Mutating an antibody Fv against S100-A8

The target was protein S100-A8 from Pecora, with the sequence: MLTDLESAINSLIDVFHKYSLLRGNYHAVYRDDLKKLLETECPKYMKKKDADTWFKELDINQDGGINFEEFLVLVIKVGLAAHEDIHKE

The starting Fv, numbered sequentially along each chain, was: VH: QVQLQESGPGLVKPSETLSLTCTVSGGSISGHLLSWIRQPPGKGLEWIGYIYRPRVTNYNPSLKSRVTISVDTAKNQFSLNLNSVTAADTAVYYCARTYQSKDYETGKITIEAVWGQGTPVTVSS VL: DIVMTQSPLSLPVTPGEPASMSCRSSQSLLAGKDDTLLDWYLQKPGQSPQLLIYLVSNRASGVSDRFSGSGSGTNFTLKISRVEAEDVGVYYCMQHNQLPFTFGPGTKVDIK

Predicted starting complex, target first:
Amino acid sequence: MLTDLESAINSLIDVFHKYSLLRGNYHAVYRDDLKKLLETECPKYMKKKDADTWFKELDINQDGGINFEEFLVLVIKVGLAAHEDIHKE
Amino acid sequence: QVQLQESGPGLVKPSETLSLTCTVSGGSISGHLLSWIRQPPGKGLEWIGYIYRPRVTNYNPSLKSRVTISVDTAKNQFSLNLNSVTAADTAVYYCARTYQSKDYETGKITIEAVWGQGTPVTVSS
Amino acid sequence: DIVMTQSPLSLPVTPGEPASMSCRSSQSLLAGKDDTLLDWYLQKPGQSPQLLIYLVSNRASGVSDRFSGSGSGTNFTLKISRVEAEDVGVYYCMQHNQLPFTFGPGTKVDIK
């Protein structure tokens, strides 16, 4: 039986691979695939910043693909925004 | 040494469901890309779809919603179901397991693939 | 769908001599800055396909250095520096830059 944290981490891994495997490379999410990820998985939090801006910020090593570590940076930024939202009002 | 072996009926009637199982020995299915590919008689290869961890699947749109790929981790097996078959589905069916590793120091990706021997399936009344 | 074509469809070869075949895609197979998502498979007579070259130019484990791949964008080449009898079979290129993944029609290599 997975703990709640283990289950959440597995869900993040699955989201990453849903888009990395669009090209059969489970180590990278490419620019157009990141756009799909943002539009499908994070629509609420992406209206202020377009996908190309996100890609440039997340592609830290500038190899043209987002690896899992860089994807976690997105998760941190979205998670902080979401956490703040639940404390409003 | 990893080996894959397809199994299932070799003859299926039109409109029925084709069900095949791939048994993996000498290695695990966990964390691997598990695919089905087919080859009609005398023709080339057609990608059917894959499954990666049970929640990530993609299928060839040419097969639309007729295809389902699933895993049974306890038996180290994965399966193909293809509904409503016709003569056009006659082919040799292959399962395959793909692994990708990344060299931390160079960033180089290495791909390994193991295919089963293939199992012929005829759709005929 | 990305359409893959291969030329020639039939390639008679003489053992000891070089051989070359080409693969073309209907769209660029470049992903990111450096990843070109084109693989080559060999299907020997009576056998299942086996991975030969991945990502244009990388030999799969156990594949002889007589095989080399090259190309970019939409045009790719597989070369055999010295053909051996065991090289007989059908060579398929495959793209995985866009779903559905697609194979070329194959180049059948036979001893003349």
């Amino acid at each position: 039986m997975l703990t709640d944290l283990e289950s959440a981490i597995n869900s993040l891994i699955d989201v990453f691979h849903k888009y990395s495997l669009l090209r059969g490379n489970y180590h990278a999410v490419y620019r157009d695939d990141l756009k799909k990820l943002l539009e499908t998985e994070c629509p609420k939090y992406m209206k202020k910043k377009d996908a190309d801006t996100w890609f440039k910020e997340l592609d830290i090593n500038q190899d043209g693909g987002i690896n899992f570590e860089e994807f976690l940076v997105l998760v941190i930024k979205v998670g902080l925004a979401a956490h703040e939202d639940i404390h409003k009002e | 040494q990893v080996q894959l072996q397809e199994s299932g009926p070799g003859l299926v009637k039109p409109s029925e469901t084709l069900s095949l199982t791939c048994t993996v020995s000498g290695g695990s299915i966990s964390g691997h890309l598990l695919s089905w590919i087919r080859q009609p008689p005398g023709k080339g290869l057609e990608w059917i779809g894959y499954i990666y961890r049970p929640r990530v699947t993609n299928y060839n749109p040419s097969l639309k919603s007729r295809v389902t790929i699933s895993v049974d981790t306890a038996k180290n097996q994965f399966s193909l179901n293809l509904n409503s078959v016709t003569a056009a589905d006659t082919a040799v069916y292959y399962c395959a397991r793909t692994y990708q590793s990344k060299d931390y120091e160079t960033g180089k990706i290495t791909i390994e693939a193991v295919w089963g021997q293939g199992t012929p399936v005829t759709v005929s009344s | 769908d990305i359409v893959m074509t291969q030329s020639p469809l039939s390639l008679p070869v003489t053992p000891g001599e070089p051989a070359s075949m080409s693969c073309r895609s209907s769209q660029s197979l470049l992903a990111g800055k450096d990843d070109t998502l084109l693989d080559w498979y060999l299907q020997k007579p009576g056998q299942s396909p086996q991975l030969l070259i991945y990502l244009v130019s990388n030999r799969a484990s156990g594949v002889s250095d007589r095989f080399s791949g090259s190309g970019s964008g939409t045009n790719f080449t597989l070369k055999i520096s010295r053909v051996e009898a065991e090289d007989v079979g059908v060579y398929y290129c495959m793209q995985h830059n866009q779903l559905p993944f697609t194979f070329g029609p194959g180049t059948k290599v036979d001893i003349k």

Nothing was measured here; all structures and effects on binding were computed by a model.

Round 1. Making VH arginine 55 to glutamate, VH valine 56 to tyrosine and VH serine 101 to leucine left predicted binding about where it was. In CDR-H2, VH Arg55 had formed a salt bridge with target Asp14, and glutamate put a like charge there instead. VH Tyr56 kept the valine's contact with target Lys18, added Asp14 and Leu21, and hydrogen-bonded to the Asp14 backbone. VH residue 101 only grazed target His27 either way. The tyrosine may have offset the repulsion, but their effects could not be separated. The starting design remained the baseline.

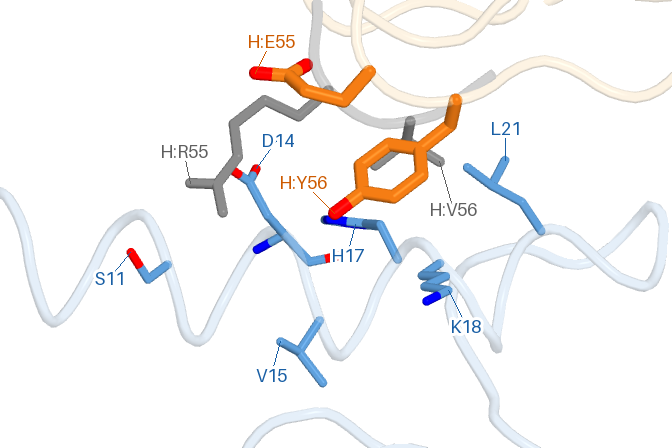
VH valine 56 to tyrosine and VH arginine 55 to glutamate near target Asp14, Lys18 and Leu21, with old side chains gray, new ones orange and target residues blue. These views use one predicted model apiece and draw its polar contacts as dashes; the discussion ignores those that don't recur across predictions.

Round 2. For VL leucine 30 to phenylalanine, VL alanine 31 to threonine and VL lysine 33 to valine, the predicted binding verdict was unfavorable. In this stretch of CDR-L1, VL Ala31 had rested against target Arg23 and Tyr30, and VL Lys33 against target Asp63, while VL Leu30 had no consistent partner. The variant could not be placed reliably on the target, so no particular contact or mutation could be blamed. All three were dropped.

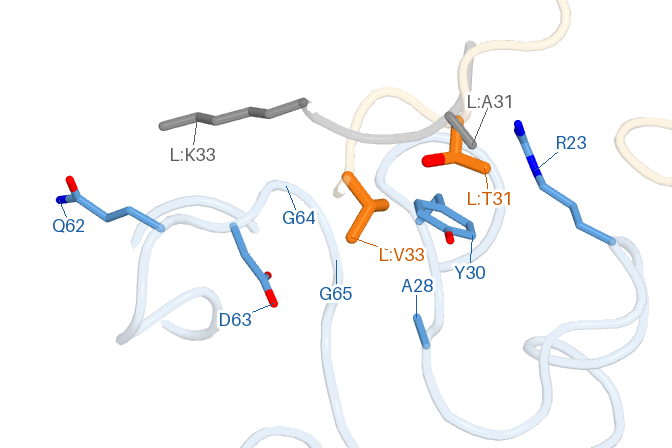
VL lysine 33 to valine and VL alanine 31 to threonine, overlaid on the baseline pose near target Arg23, Tyr30 and Asp63.

Round 3. The VH arginine 55 to lysine mutation was neutral for predicted binding and was not kept. Lysine preserved the positive charge but only brushed target Asp14, giving up the salt bridge, while VH Val56 picked up target His17. That bridge was apparently dispensable, perhaps because VH Arg53 already paired with the same aspartate.

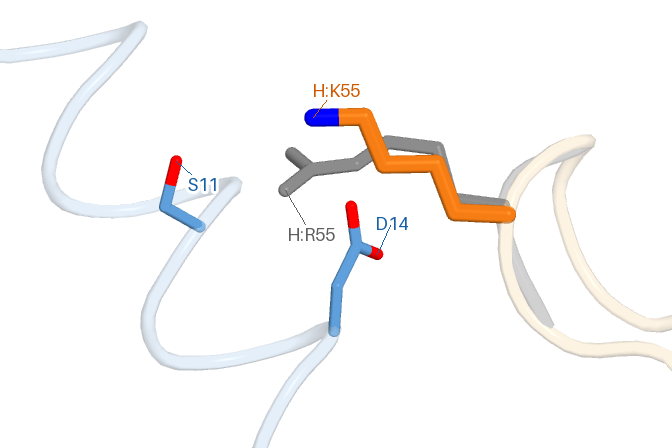
VH arginine 55 to lysine beside target Ser11 and Asp14.

Round 4. The computed binding call for VH glutamine 100 to phenylalanine was essentially no change. This CDR-H3 glutamine had hydrogen-bonded through its side chain to the backbone of target Gly24 and Tyr26. Phenylalanine could not do that, but it lay against target Gly24, Asn25 and Tyr26, and its own backbone bonded to Tyr26 as well as His27. VH Lys102 also gained a salt bridge to target Asp63, while VH Leu33 lost target Leu21. It looked like an even trade, and the baseline stood.

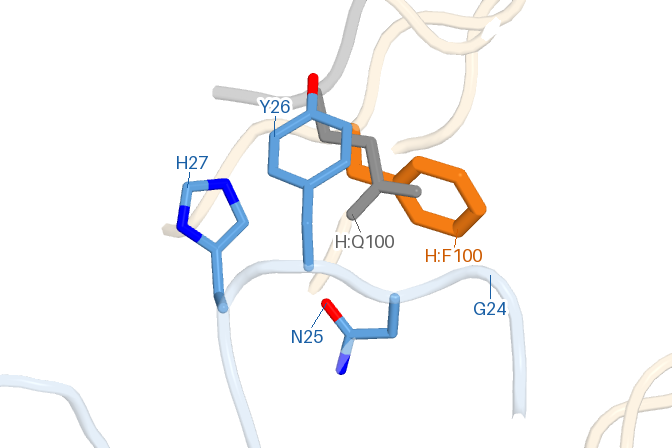
VH glutamine 100 to phenylalanine against target Gly24, Asn25, Tyr26 and His27.

Round 5. With VH leucine 33 to tyrosine, VH arginine 53 to lysine and VL leucine 37 to proline, predicted binding went down sharply. Each original residue had touched the target: VH Leu33 at Leu21, VL Leu37 at Arg23, and VH Arg53 through a hydrogen bond to Asn10 and a salt bridge to Asp14. No dependable pose emerged for the variant. Proline may have distorted CDR-L1, but any of the three could have been responsible, and none was kept.

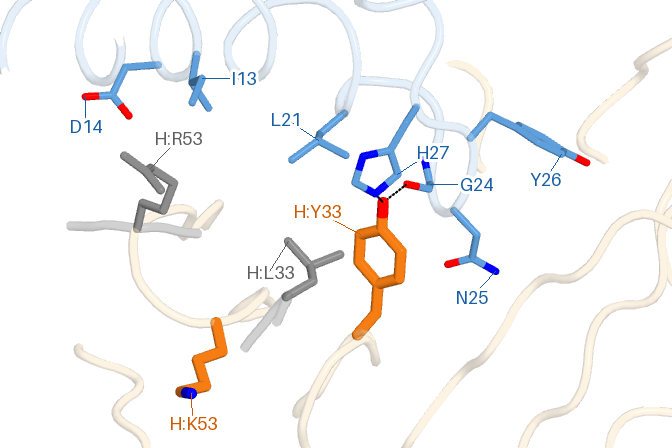
VH leucine 33 to tyrosine and VH arginine 53 to lysine, with target Asp14, Leu21 and Tyr26.

Round 6. For VL leucine 37 to phenylalanine, the modelled binding verdict was favorable. The leucine had reached only target Arg23, whereas the ring also covered Gly24, Asn25 and Tyr30. A broad, flat side chain probably suited this loop, where glycine left the backbone accessible. Elsewhere, VH Val56 gained target His17 and Leu21, and VH Ile109 met target Asn25, although some contacts went, including the hydrogen bond from VL His96 to the target Arg23 backbone. This design became the baseline.

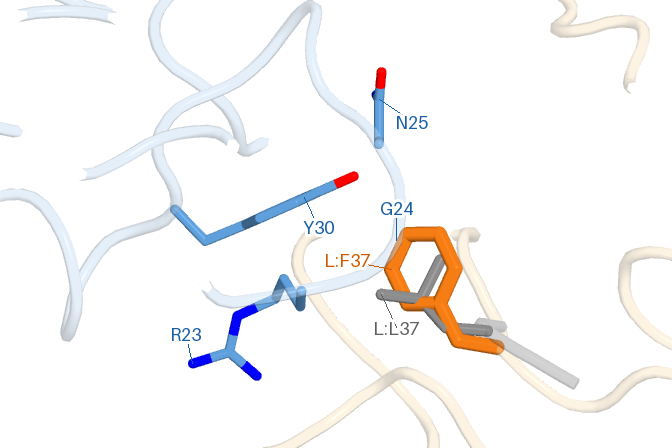
VL leucine 37 to phenylalanine with target Arg23, Gly24, Asn25 and Tyr30.

Round 7. The VH isoleucine 111 to threonine mutation hurt predicted binding and was discarded. Neither residue made a lasting contact with the target, so direct interactions did not explain it. The smaller, polar side chain may have supported CDR-H3 less well. VH Gln100 lost its bond to target Gly24, VH Tyr52 lost target Tyr26 and VH Val56 lost target Leu21, although VL gained some contacts.

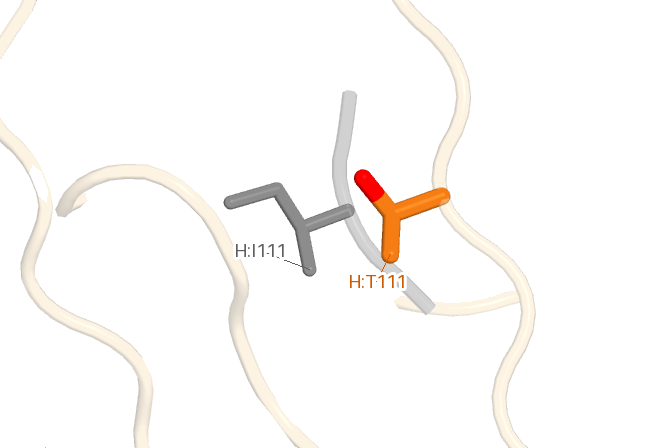
VH isoleucine 111 to threonine, with no target residue near enough to draw.

Round 8. The predicted binding call for VH tyrosine 50 to tryptophan, VH tyrosine 104 to lysine and VL leucine 99 to valine was a gain. VH Trp50 stayed against target Leu21 but lacked the tyrosine's hydrogen bond to that residue's backbone. In CDR-L3, VL Val99 still touched target Leu22 and added a main-chain hydrogen bond with it, perhaps because a shorter side chain let the backbones approach. VH residue 104 had no stable target contact before or after. This round alone could not divide the credit, and all three entered the baseline.

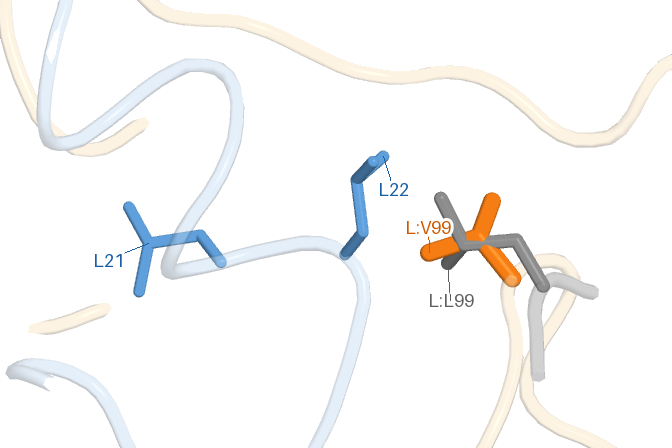
VL leucine 99 to valine beside target Leu21 and Leu22.

Round 9. On making the reversion VH tryptophan 50 to tyrosine, predicted binding went down. Tyrosine recovered its hydrogen bond to the target Leu21 backbone, and others appeared from VH Arg55 to target Ser11 and from VL Asn97 to target Arg23. Tryptophan had therefore contributed in its own right, and it stayed. The extra bonds did not explain a loss; nonpolar packing on target Leu21 plausibly mattered more than a hydroxyl.

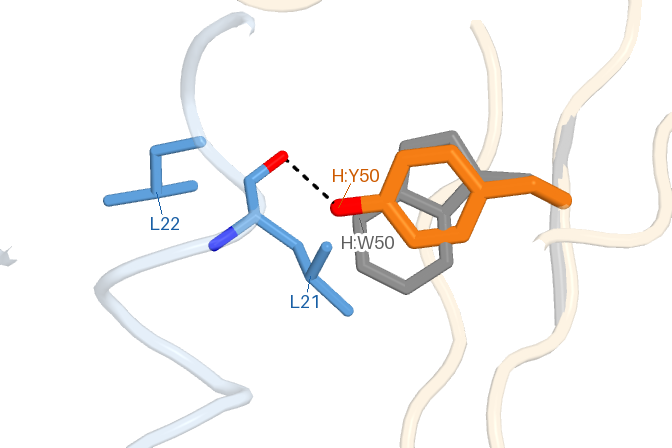
VH tryptophan 50 to tyrosine beside target Leu21 and Leu22.

Round 10. For VH leucine 33 to phenylalanine, VH glutamine 100 to glutamate and VL aspartate 35 to proline, the computed binding verdict was strongly unfavorable. In the baseline, VH Leu33 sat against target Leu21 and Tyr26, VH Gln100 bonded to the target backbone at Gly24 and Tyr26, and VL Asp35 skimmed target Asn25 and Tyr30. The variant's placement was too uncertain to read new contacts. Glutamate lacked glutamine's hydrogen-bond donor, proline restricted the backbone and phenylalanine added bulk, all possible causes. The baseline was unchanged.

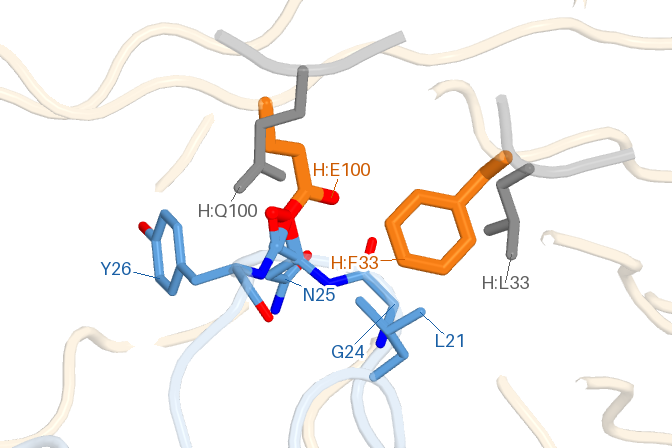
VH glutamine 100 to glutamate and VH leucine 33 to phenylalanine, with target Leu21, Gly24, Asn25 and Tyr26.

Round 11. The combination of VH tryptophan 50 to methionine, VH glutamine 100 to histidine and VL valine 99 to alanine helped predicted binding. VH Met50 maintained the nonpolar contact with target Leu21. VL Ala99 lost the packing on target Leu22 but kept the main-chain bond. VH His100 gave up the bond to target Gly24, retained the packing on Asn25 and Tyr26 and the bond to the Tyr26 backbone, and added bonds from its own backbone to Tyr26 and His27. VH Gly31 and VH Tyr52 also engaged target Tyr26. Histidine may have combined a ring's packing with glutamine's polarity, though no mutation was isolated. Together they formed the new baseline.

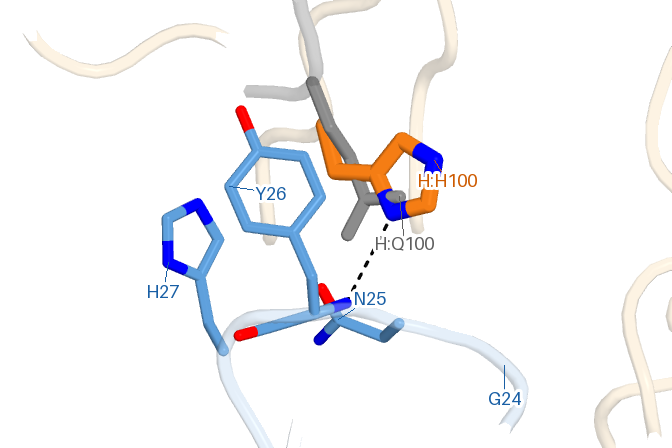
VH glutamine 100 to histidine against target Gly24, Asn25, Tyr26 and His27.

Round 12. The modelled binding call for VH valine 56 to glycine was a large loss. Valine had lain on the target helix across Asp14, His17 and Leu21, whereas glycine scarcely reached Leu21. VH Asn58 gained a bond to the target Leu21 backbone, but VH Gly31 and the VH His100 side chain lost theirs to target Tyr26. Removing the side chain probably left a gap and loosened CDR-H2. Valine was retained.

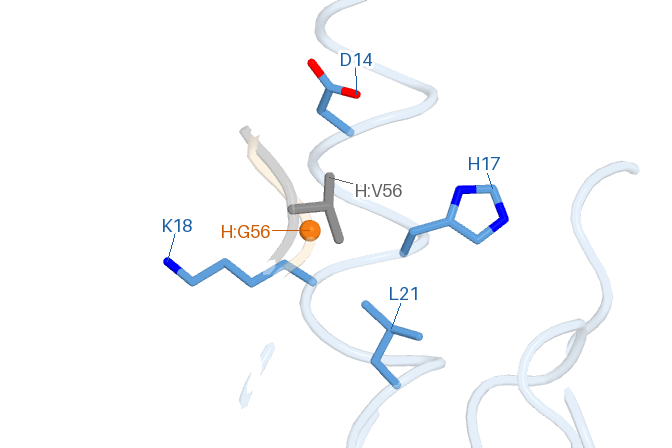
VH valine 56 to glycine facing target Asp14, His17, Lys18 and Leu21.

Round 13. With VH glycine 31 to isoleucine, VH leucine 33 to tyrosine and VL lysine 33 to serine, predicted binding fell steeply. VH Ile31 lost the glycine's backbone bond to target Tyr26, and VH His100 lost its bonds to that residue too. VH Tyr33 touched target Leu21 and Tyr26 as leucine had, while VL Ser33 lost the main-chain bond to target Asp63. Extra bulk in CDR-H1 may have disturbed the network around target Tyr26, but the VL mutation could also have contributed. None was carried forward.

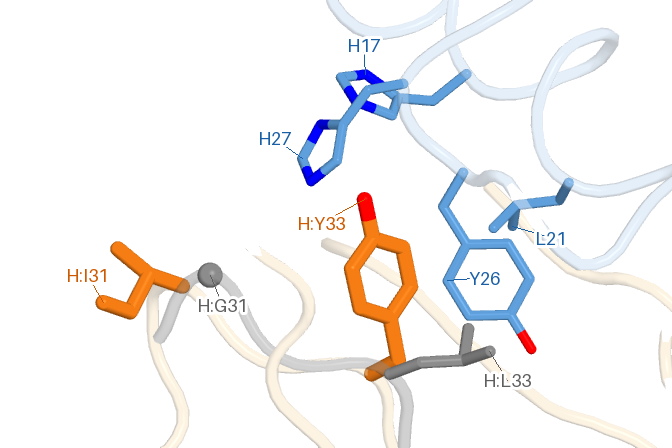
VH leucine 33 to tyrosine and VH glycine 31 to isoleucine near target His17, Leu21, Tyr26 and His27.

Round 14. For VH valine 56 to isoleucine, the predicted binding verdict was strongly unfavorable. Isoleucine touched the same target residues, Asp14, His17 and Leu21, and the only contact lost was between VH Ile109 and target Asn25, which hardly explained so large a drop. The position may have been sensitive to shape, but a simple size limit was doubtful, since tyrosine had been tolerated alongside other mutations in round 1. Valine again stayed.

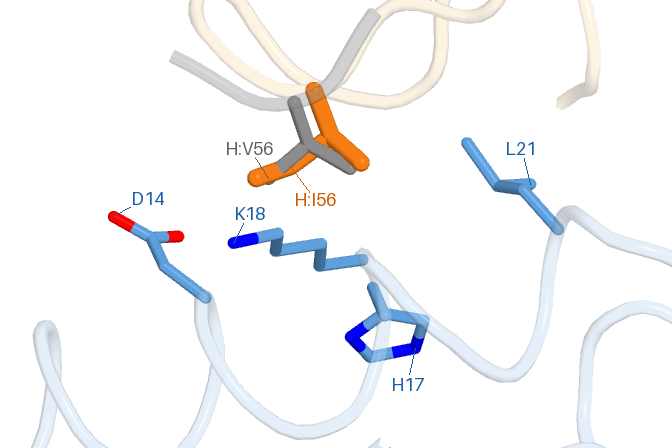
VH valine 56 to isoleucine facing target Asp14, His17, Lys18 and Leu21.

Round 15. The VH arginine 53 to phenylalanine mutation hurt predicted binding and was rejected. Arginine had leaned on target Ile13 and formed a salt bridge with Asp14, whereas the uncharged ring found no steady partner. VH Arg55 gained packing on target Asn10 and Asp14, apparently too little to replace those interactions.

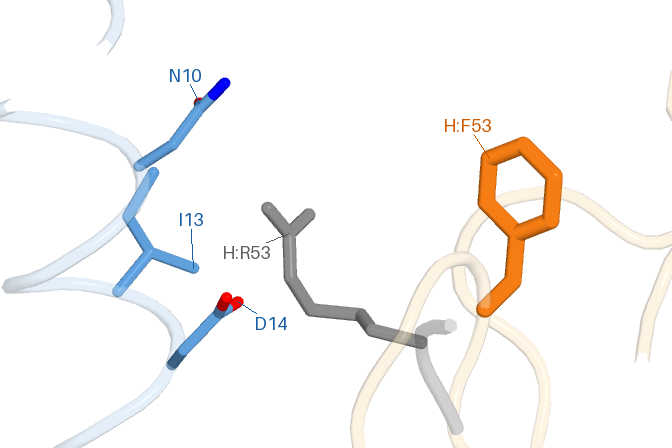
VH arginine 53 to phenylalanine near target Asn10, Ile13 and Asp14.

The best design came from round 11 and was predicted to bind far better than the start, with a confidently modelled interface. Its new residues were VH Met50, His100 and Lys104, and VL Phe37 and Ala99: VH: QVQLQESGPGLVKPSETLSLTCTVSGGSISGHLLSWIRQPPGKGLEWIGMIYRPRVTNYNPSLKSRVTISVDTAKNQFSLNLNSVTAADTAVYYCARTYHSKDKETGKITIEAVWGQGTPVTVSS VL: DIVMTQSPLSLPVTPGEPASMSCRSSQSLLAGKDDTFLDWYLQKPGQSPQLLIYLVSNRASGVSDRFSGSGSGTNFTLKISRVEAEDVGVYYCMQHNQAPFTFGPGTKVDIK

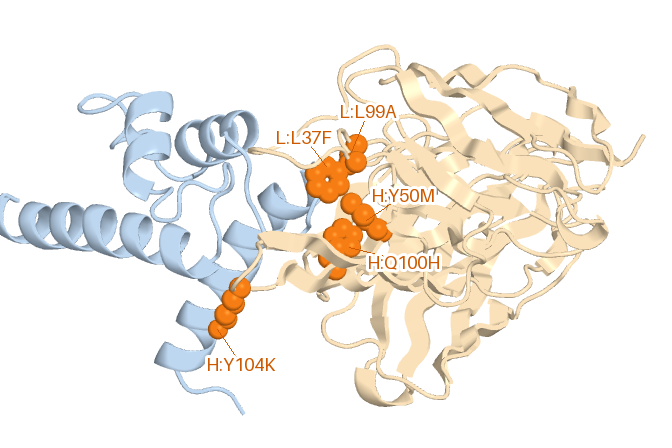
The whole final complex, with the target pale blue, the binder pale orange and side chains that differ from the start as orange spheres.

The predictions favored a binder that held both the target helix around Asp14 to Leu21 and the loop that followed it. On the helix, they favored arginine at VH 53 to pair with target Asp14, valine at VH 56, and a hydrophobic residue such as methionine or tryptophan at VH 50 against target Leu21. VH Leu33 and Tyr52 bridged from there to target Tyr26, while the salt bridge from VH 55 seemed optional.

On the loop, the clearest preference was phenylalanine at VL 37, covering target Gly24, Asn25 and Tyr30. Histidine at VH 100 and a small residue at VL 99 were favored only in combinations, and both made backbone hydrogen bonds, as did VH Gly31, VL His96 and VL Asn97. VH Lys102 and VL Lys33 held target Asp63.

The predictions argued against glycine or isoleucine at VH 56, phenylalanine at VH 53, tyrosine at VH 50, and threonine at VH 111, even though that position made no steady target contact. Aromatics at VH 33 and prolines in CDR-L1 appeared only in large predicted losses and looked worth avoiding, although neither was tried alone.